# Designing a minibinder for a FixH family protein

A tryptophan sits on a strand of the FixH family protein from Psychrobacillus soli, at a site that also holds histidines, a glutamate and a helical arginine–aspartate pair. Our binder has 69 residues.

Target, possibly one domain of the protein: MVLTGCGAEEANHTNHEETTFQEIVVQIQTPEQLPVGEEVVLAAKVSQGEKAVDDADKVEFEVWESGLRDEGQMIEGTLTKDGVYEANYTFDHDGVYYMFAHTTARGLHTMPKQKLTVGSPDLSARITR

Starting binder: RYKIFRRKIKVDGEDLYLYASYSYELKRFLVWLYRDEELIEKKNAPYKKLSDNVYELTVKGVKVIVTLN

The predicted pose of the binder on its target:
């Protein structure tokens, strides 16, 4: 979310003749609390500067339950609107999960991470670490 | 064009999860190395080309063979 700001717009380089190159920003929009057994939407918004990126080369969601990395899954996302890429997914049991939003766009790759709480996992059995 | 892949590798007896992205334009491998959800390392990995589409990366001193399709 936070990008390094350097005040480049008013630095030593003046004029509007050059386009400032900016990184892509990927914002996961999947809710942090999700129901078990119901189809939910995994989502990420891709932007560069203030502009939506509707032509990412690929957006893939990786989802795994904490401590069970070998059982993680990759789900391809598709553009729905305004740089938002989505995929349907159903969690089949309560647990603490993590997701990446693997995004390749504009010659860059980034994969932001988000913790997902699915159902009502035992509060005393949280992620070790 | 860019390709990303995911590989489980063993470093000092521990299973870690490697992601690598190759930039055909820049001829660079950018790698991420994870322990579960914890990022251990993100860098451009040293590598050498072994043959068409086959590369050997070095990650934390471990040689990793990658084939780009």

Every structure and effect here comes from computer prediction, and none is measured. Each variant is made from and compared with the best design so far. Residues belong to the binder unless labelled as the target's.

## R6Q + E37P

Q: Strand residue R6 forms a salt bridge with target E62. Loop residue E37 touches target Y98 and K113, hydrogen-bonding to the latter through its backbone. What do glutamine and proline do?

A: Predicted affinity falls sharply, and no reliable pose emerges. Glutamine lacks the charge and proline lacks a backbone NH, so either could be responsible.

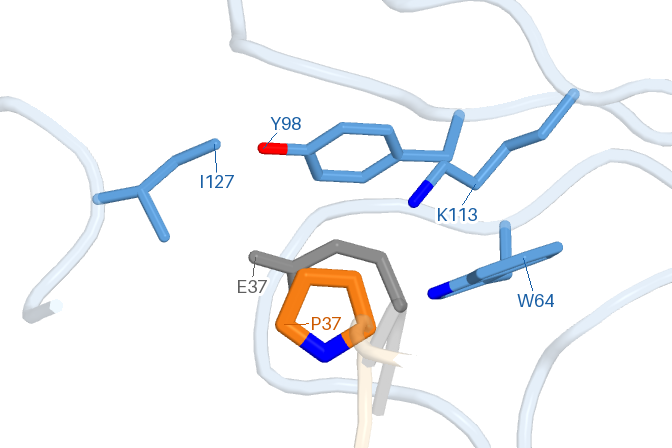
Overlay of E37P near target Y98 and K113, with the old side chain gray, the new orange and target residues blue. Each close-up shows one of several predicted models, with close polar atoms joined by dashes; the text follows the consensus of the predictions, so the two can differ.

## I4N + E37Q

Q: I4, on the first strand, rests against target H109. What if it becomes asparagine while E37 loses its charge?

A: The variant ranks far worse, with no dependable placement. Losing a nonpolar contact, or an acid near target K113, may explain it.

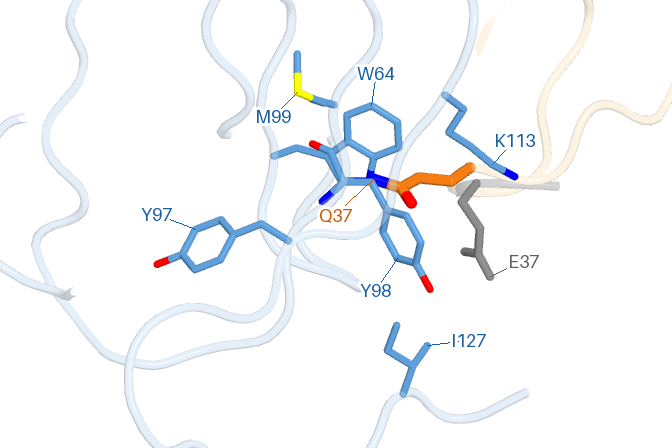
Overlay of E37Q near target Y98 and K113.

## L16A + Y17W

Q: On the second strand, L16 makes no lasting target contact, while Y17 lies against target R69 and hydrogen-bonds to target D70. How do alanine and tryptophan fare?

A: They are predicted to impair binding. The pose shifts, and W17 keeps target R69 but loses the hydrogen bond, suggesting that the hydroxyl is useful.

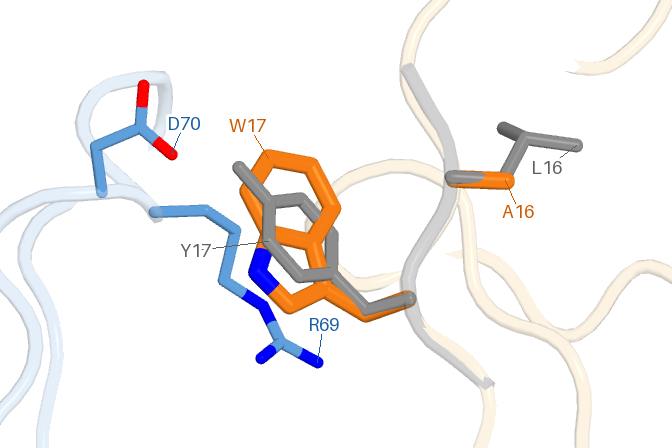
Overlay of L16A + Y17W with target R69 and D70.

## R1H + R6W

Q: R1 has no persistent target contact, and R6 pairs with target E62. What follows from histidine and tryptophan?

A: Predicted affinity falls. W6 only grazes target M74, and K8 stops packing against target D70. Bulk apparently cannot replace the salt bridge.

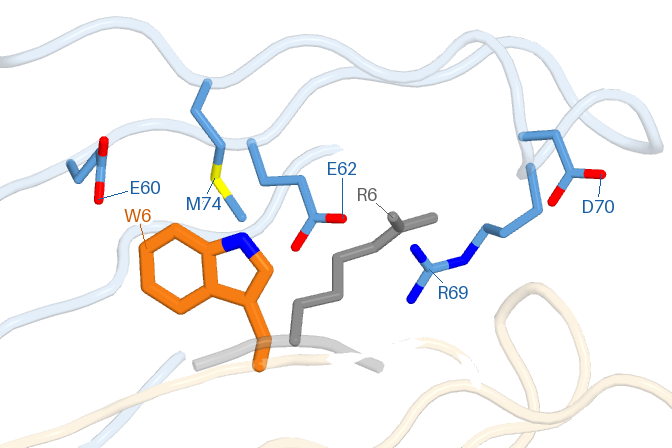
R6W near target E62 and M74.

## E37D + E38A

Q: E37 touches target Y98 and K113, while strand residue E38 has no stable partner there. What if both are shortened?

A: The design ranks worse. D37 keeps the backbone bond and adds a hydrogen bond to target Y98, but no longer packs against target K113. Shorter reach or the loss of E38's charge may be the cost.

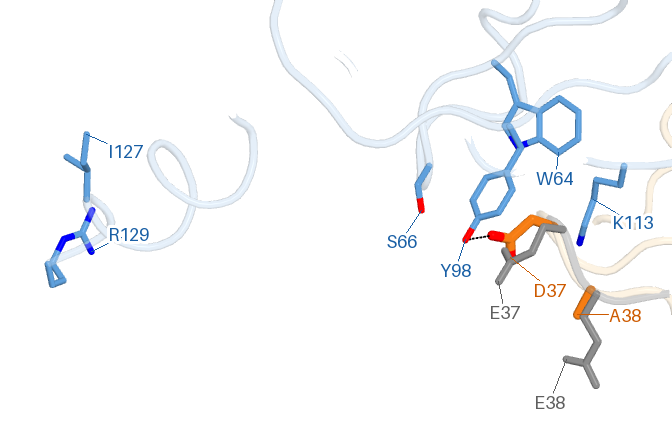
E37D + E38A near target Y98 and K113.

## I4F + L26A

Q: I4 touches target H109, and loop residue L26 makes no regular target contact. What do phenylalanine and alanine bring?

A: Predicted affinity rises, and both substitutions are carried forward. F4 reaches target H102 as well as H109. A broad ring plausibly suits these histidines, though L26A may contribute.

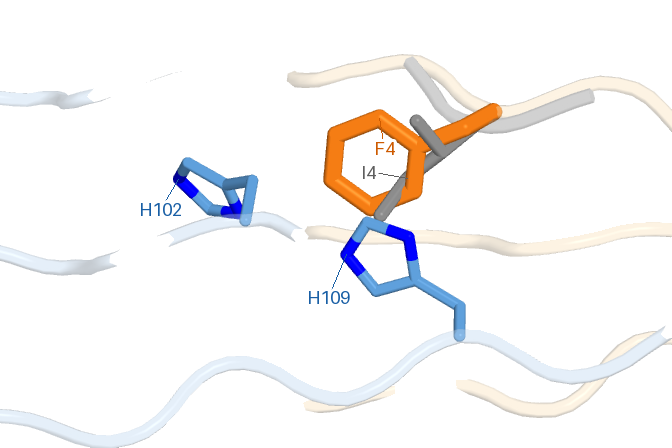
Overlay of I4F with target H102 and H109.

## Y17M + D36F

Q: Y17 meets target R69 and D70. Loop residue D36 hydrogen-bonds to target W64 and G67, and through its backbone to target R69. What if both become nonpolar?

A: The pair is predicted to be very damaging. M17 loses contact, F36 merely brushes the target, and the shifted binder loses its salt bridges to target E62 and D70. This patch probably needs polar partners.

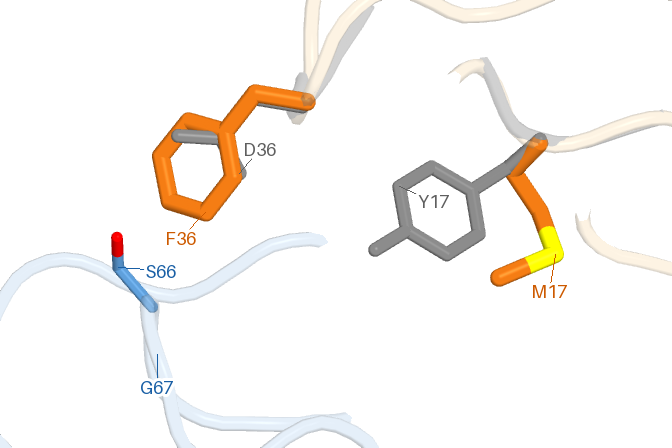
Overlay of Y17M + D36F with target S66 and G67.

## Y19F + D36E

Q: Strand residue Y19 hydrogen-bonds to target E62 and R69 and packs against target F100, H102 and M111. What if it loses its hydroxyl while D36, beside target W64, lengthens?

A: The variant ranks far worse. E36 keeps its hydrogen bonds, but F19 loses both of its own, the pose shifts and R6's salt bridge breaks. The missing hydroxyl is a likely cause, although the longer acid could also displace the binder.

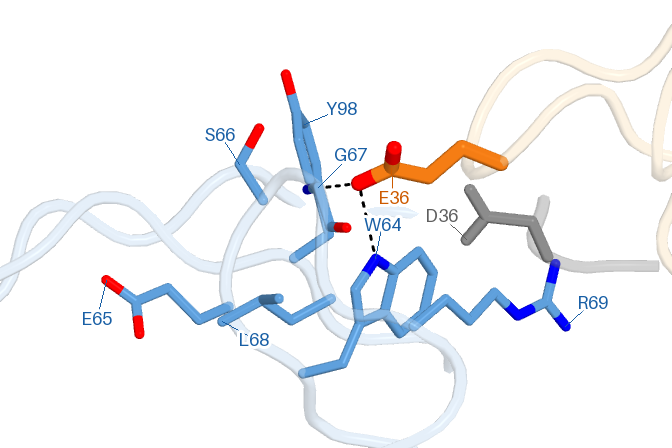
D36E near target W64, G67 and R69.

## K8P + W32Q

Q: K8 forms a salt bridge with target D70, and W32, on the third strand, covers target H109 and M111. How do proline and glutamine compare?

A: Predicted affinity drops steeply, and the binder sits differently. P8 loses contact, while Q32 hydrogen-bonds to target H109's backbone but leaves target M111. Proline may also distort the strand.

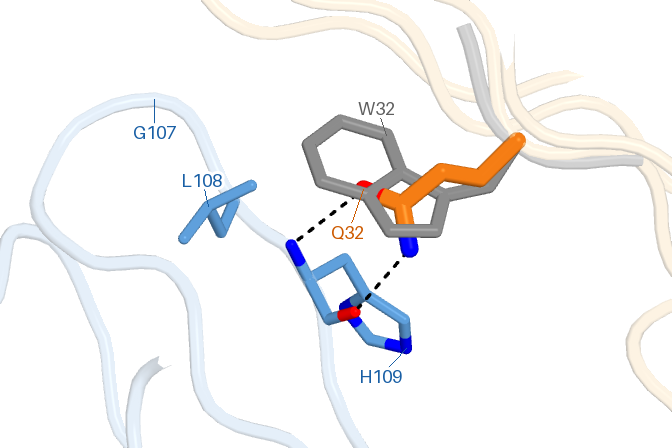
Overlay of W32Q with target G107, L108 and H109.

## Y17W + Y34W

Q: Y17 hydrogen-bonds to target D70, and strand residue Y34 lies against target F100 and M111. What do larger rings do?

A: They are predicted to impair binding. W34 adds target K113, and W17 touches target R69 and D70 without the hydrogen bond. Extra surface seems not to compensate.

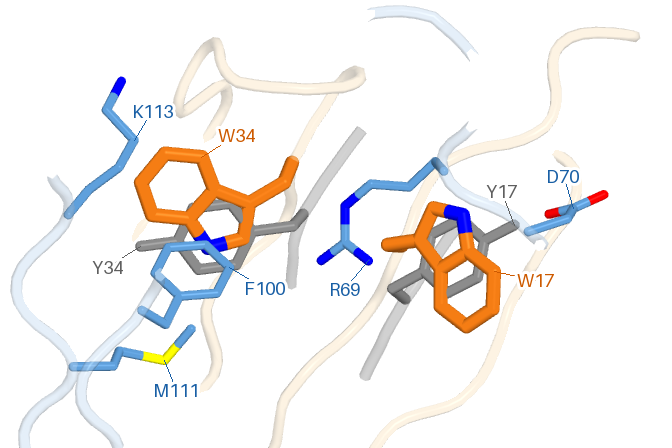
Y17W + Y34W with target R69, D70, F100, M111 and K113.

## K8L + Y19S

Q: K8 pairs with target D70, and Y19 bridges target E62 and the patch around target F100. What happens with leucine and serine?

A: The design ranks far worse, and its placement is uncertain. Leucine cannot form a salt bridge, and serine's hydroxyl probably cannot reach as far as tyrosine's.

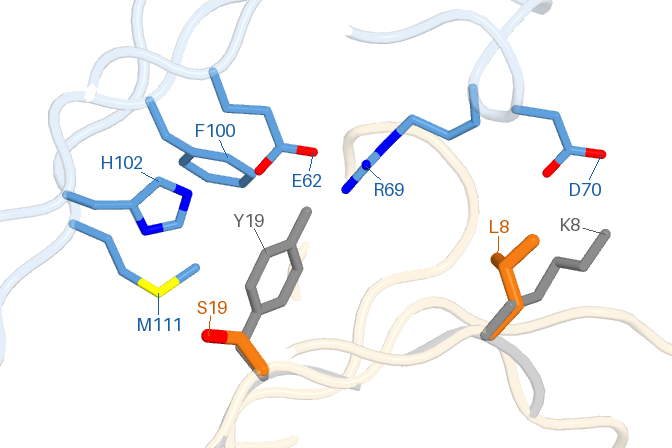
Overlay of K8L + Y19S near target E62, D70 and F100.

## R28E + E37R

Q: Strand residue R28 has no lasting target contact, while E37 touches target Y98 and K113. What if both charges are reversed?

A: Predicted affinity falls sharply, leaving no trustworthy pose. R37 might repel target K113, but R28E cannot be excluded.

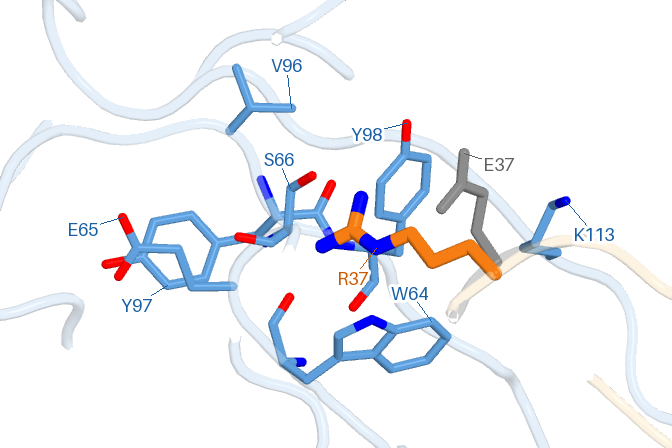
Overlay of E37R near target Y98 and K113.

## F4Y + Y34S

Q: F4 touches target H102 and H109, and Y34 touches target F100 and M111. What do tyrosine and serine change?

A: Together they are predicted to be very damaging. In a shifted pose, Y4 moves to target K58 and T104, while S34 hydrogen-bonds to target R69. The loss of both rings' original packing probably outweighs these gains.

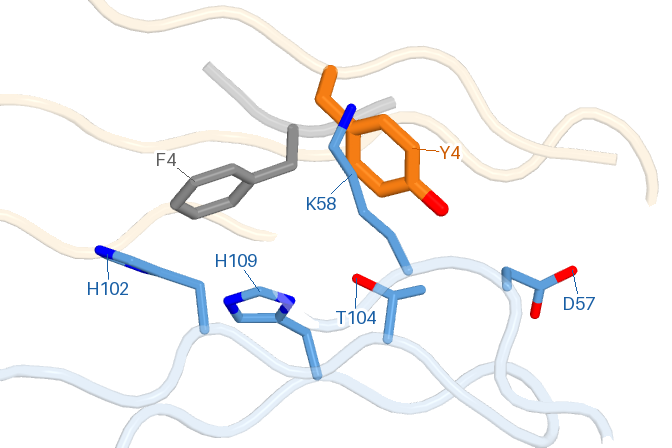
F4Y near target K58, H102, T104 and H109.

## R6N + Y34I

Q: R6 pairs with target E62, and Y34 covers target F100 and M111. How do asparagine and isoleucine fare?

A: The variant ranks far worse and has no convincing pose. The charge is gone, and isoleucine may cover the nonpolar patch less well than a ring.

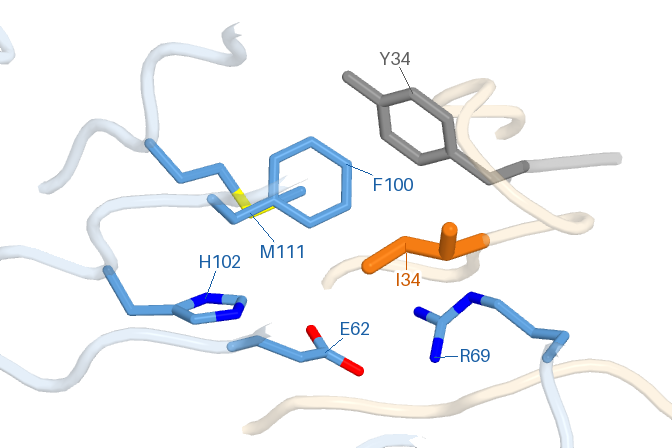
Y34I near target F100 and M111.

## L30F + Y47F

Q: Neither L30 nor Y47, both on strands, consistently touches the target. What if both become phenylalanine?

A: The pair is predicted to be advantageous and is kept. Neither new ring makes lasting target contact, so the contacts do not explain the gain.

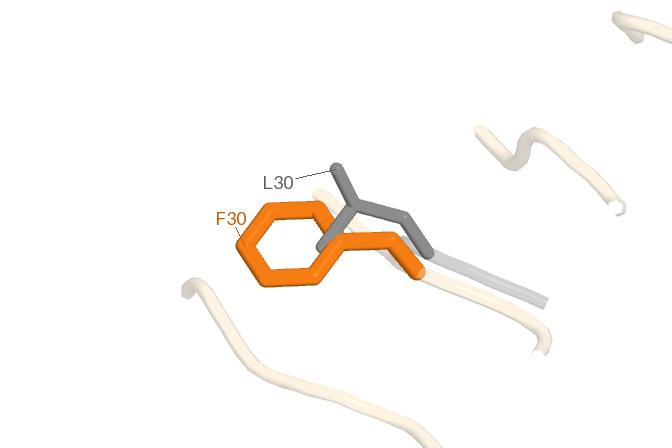
L30F, with no target residue close enough to draw.

## K3N + R6K

Q: Loop residue K3 has no stable target contact, and R6 pairs with target E62. What do asparagine and lysine do?

A: Predicted affinity rises, and both are carried forward. K6 keeps the salt bridge despite lying near target R69. The pose shifts, bringing Y2 against target K58 and S21 against target H109. The retained charge probably preserves the anchor, but neither substitution can be credited alone.

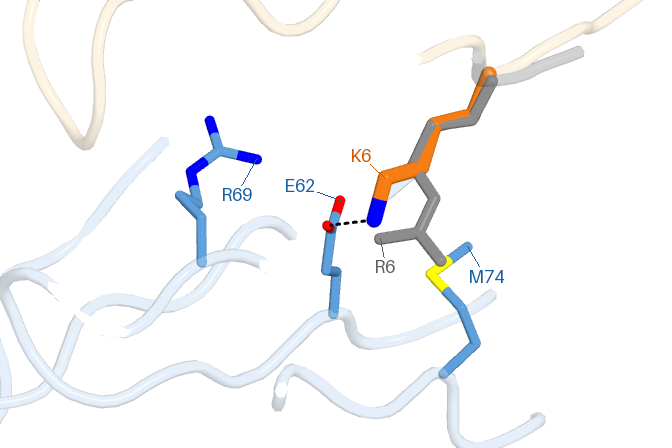
R6K near target E62 and R69.

## F4P + Y34G

Q: F4 rests on target H102 and H109, and Y34 on target F100 and M111. What follows from proline and glycine?

A: The design ranks far worse, with no reliable placement. Two packing rings disappear, and both replacements tend to destabilize strands.

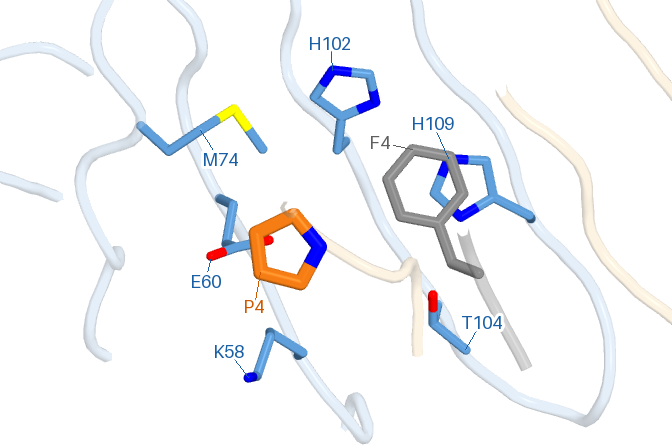
Overlay of F4P near target H102 and H109.

## Y17L + D36N

Q: Y17 hydrogen-bonds to target D70, and D36 to target W64, G67 and R69. How do leucine and asparagine compare?

A: They are predicted to impair binding severely, and no credible pose results. Leucine has no hydroxyl, while asparagine trades an accepting oxygen for a donor, which may not suit this loop.

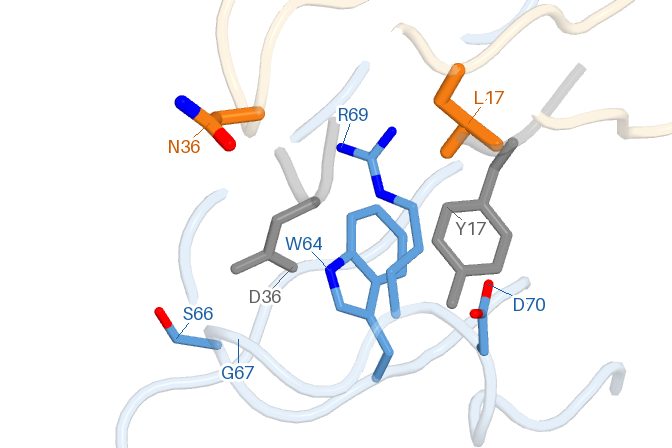
Y17L + D36N near target W64, G67, R69 and D70.

## K8F + E37K

Q: K8 pairs with target D70, and E37 sits by target Y98 and K113. What happens with phenylalanine and lysine?

A: Predicted affinity drops steeply, and the pose is undetermined. A lost salt bridge and repulsion from target K113 are both plausible reasons.

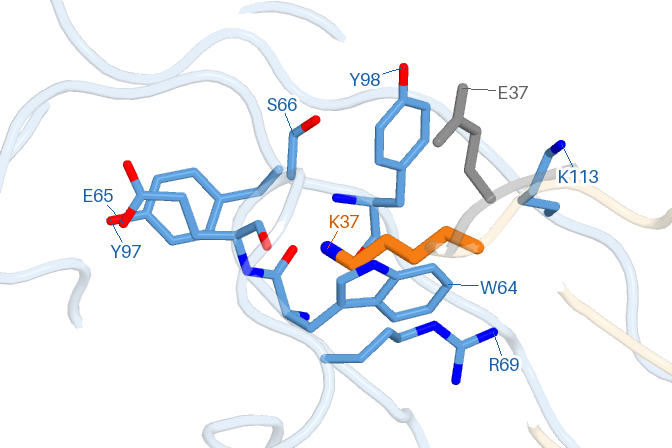
Overlay of E37K near target Y98 and K113.

## What the predictions favor

The best design carries K3N + I4F + R6K + L26A + L30F + Y47F. It ranks far better than the start, and its interface is modelled with confidence.

Final binder: RYNFFKRKIKVDGEDLYLYASYSYEAKRFFVWLYRDEELIEKKNAPFKKLSDNVYELTVKGVKVIVTLN

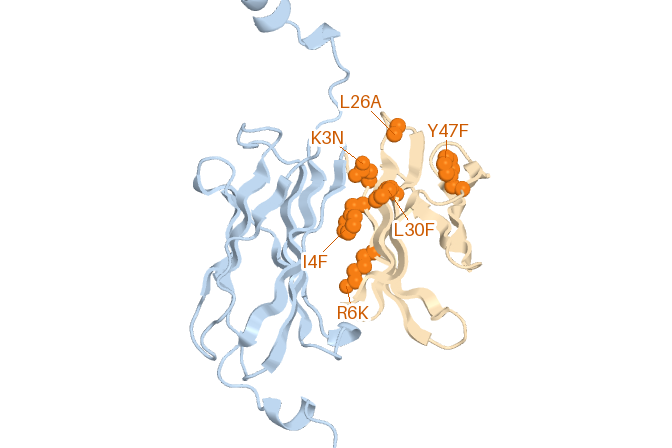
The final complex, with the target pale blue, the binder pale orange and substituted side chains as orange spheres.

Because substitutions come in pairs, each positional preference is an inference. The predictions favor aromatic side chains over the target's ring-rich face: F4 on target H102 and H109, W32 on target H109 and M111, and Y34 on target F100 and M111. Y19 joins that packing to hydrogen bonds with target E62 and R69, while Y17 offers its hydroxyl to target D70.

Around these rings, they favor positive charges at positions 6 and 8, facing target E62 and D70, aspartate at 36 for target W64 and G67, and glutamate at 37 beside target Y98 and K113. They argue against neutralizing or reversing these charges, resizing the two acids, replacing the interface tyrosines, or putting proline or glycine in the contacting strands.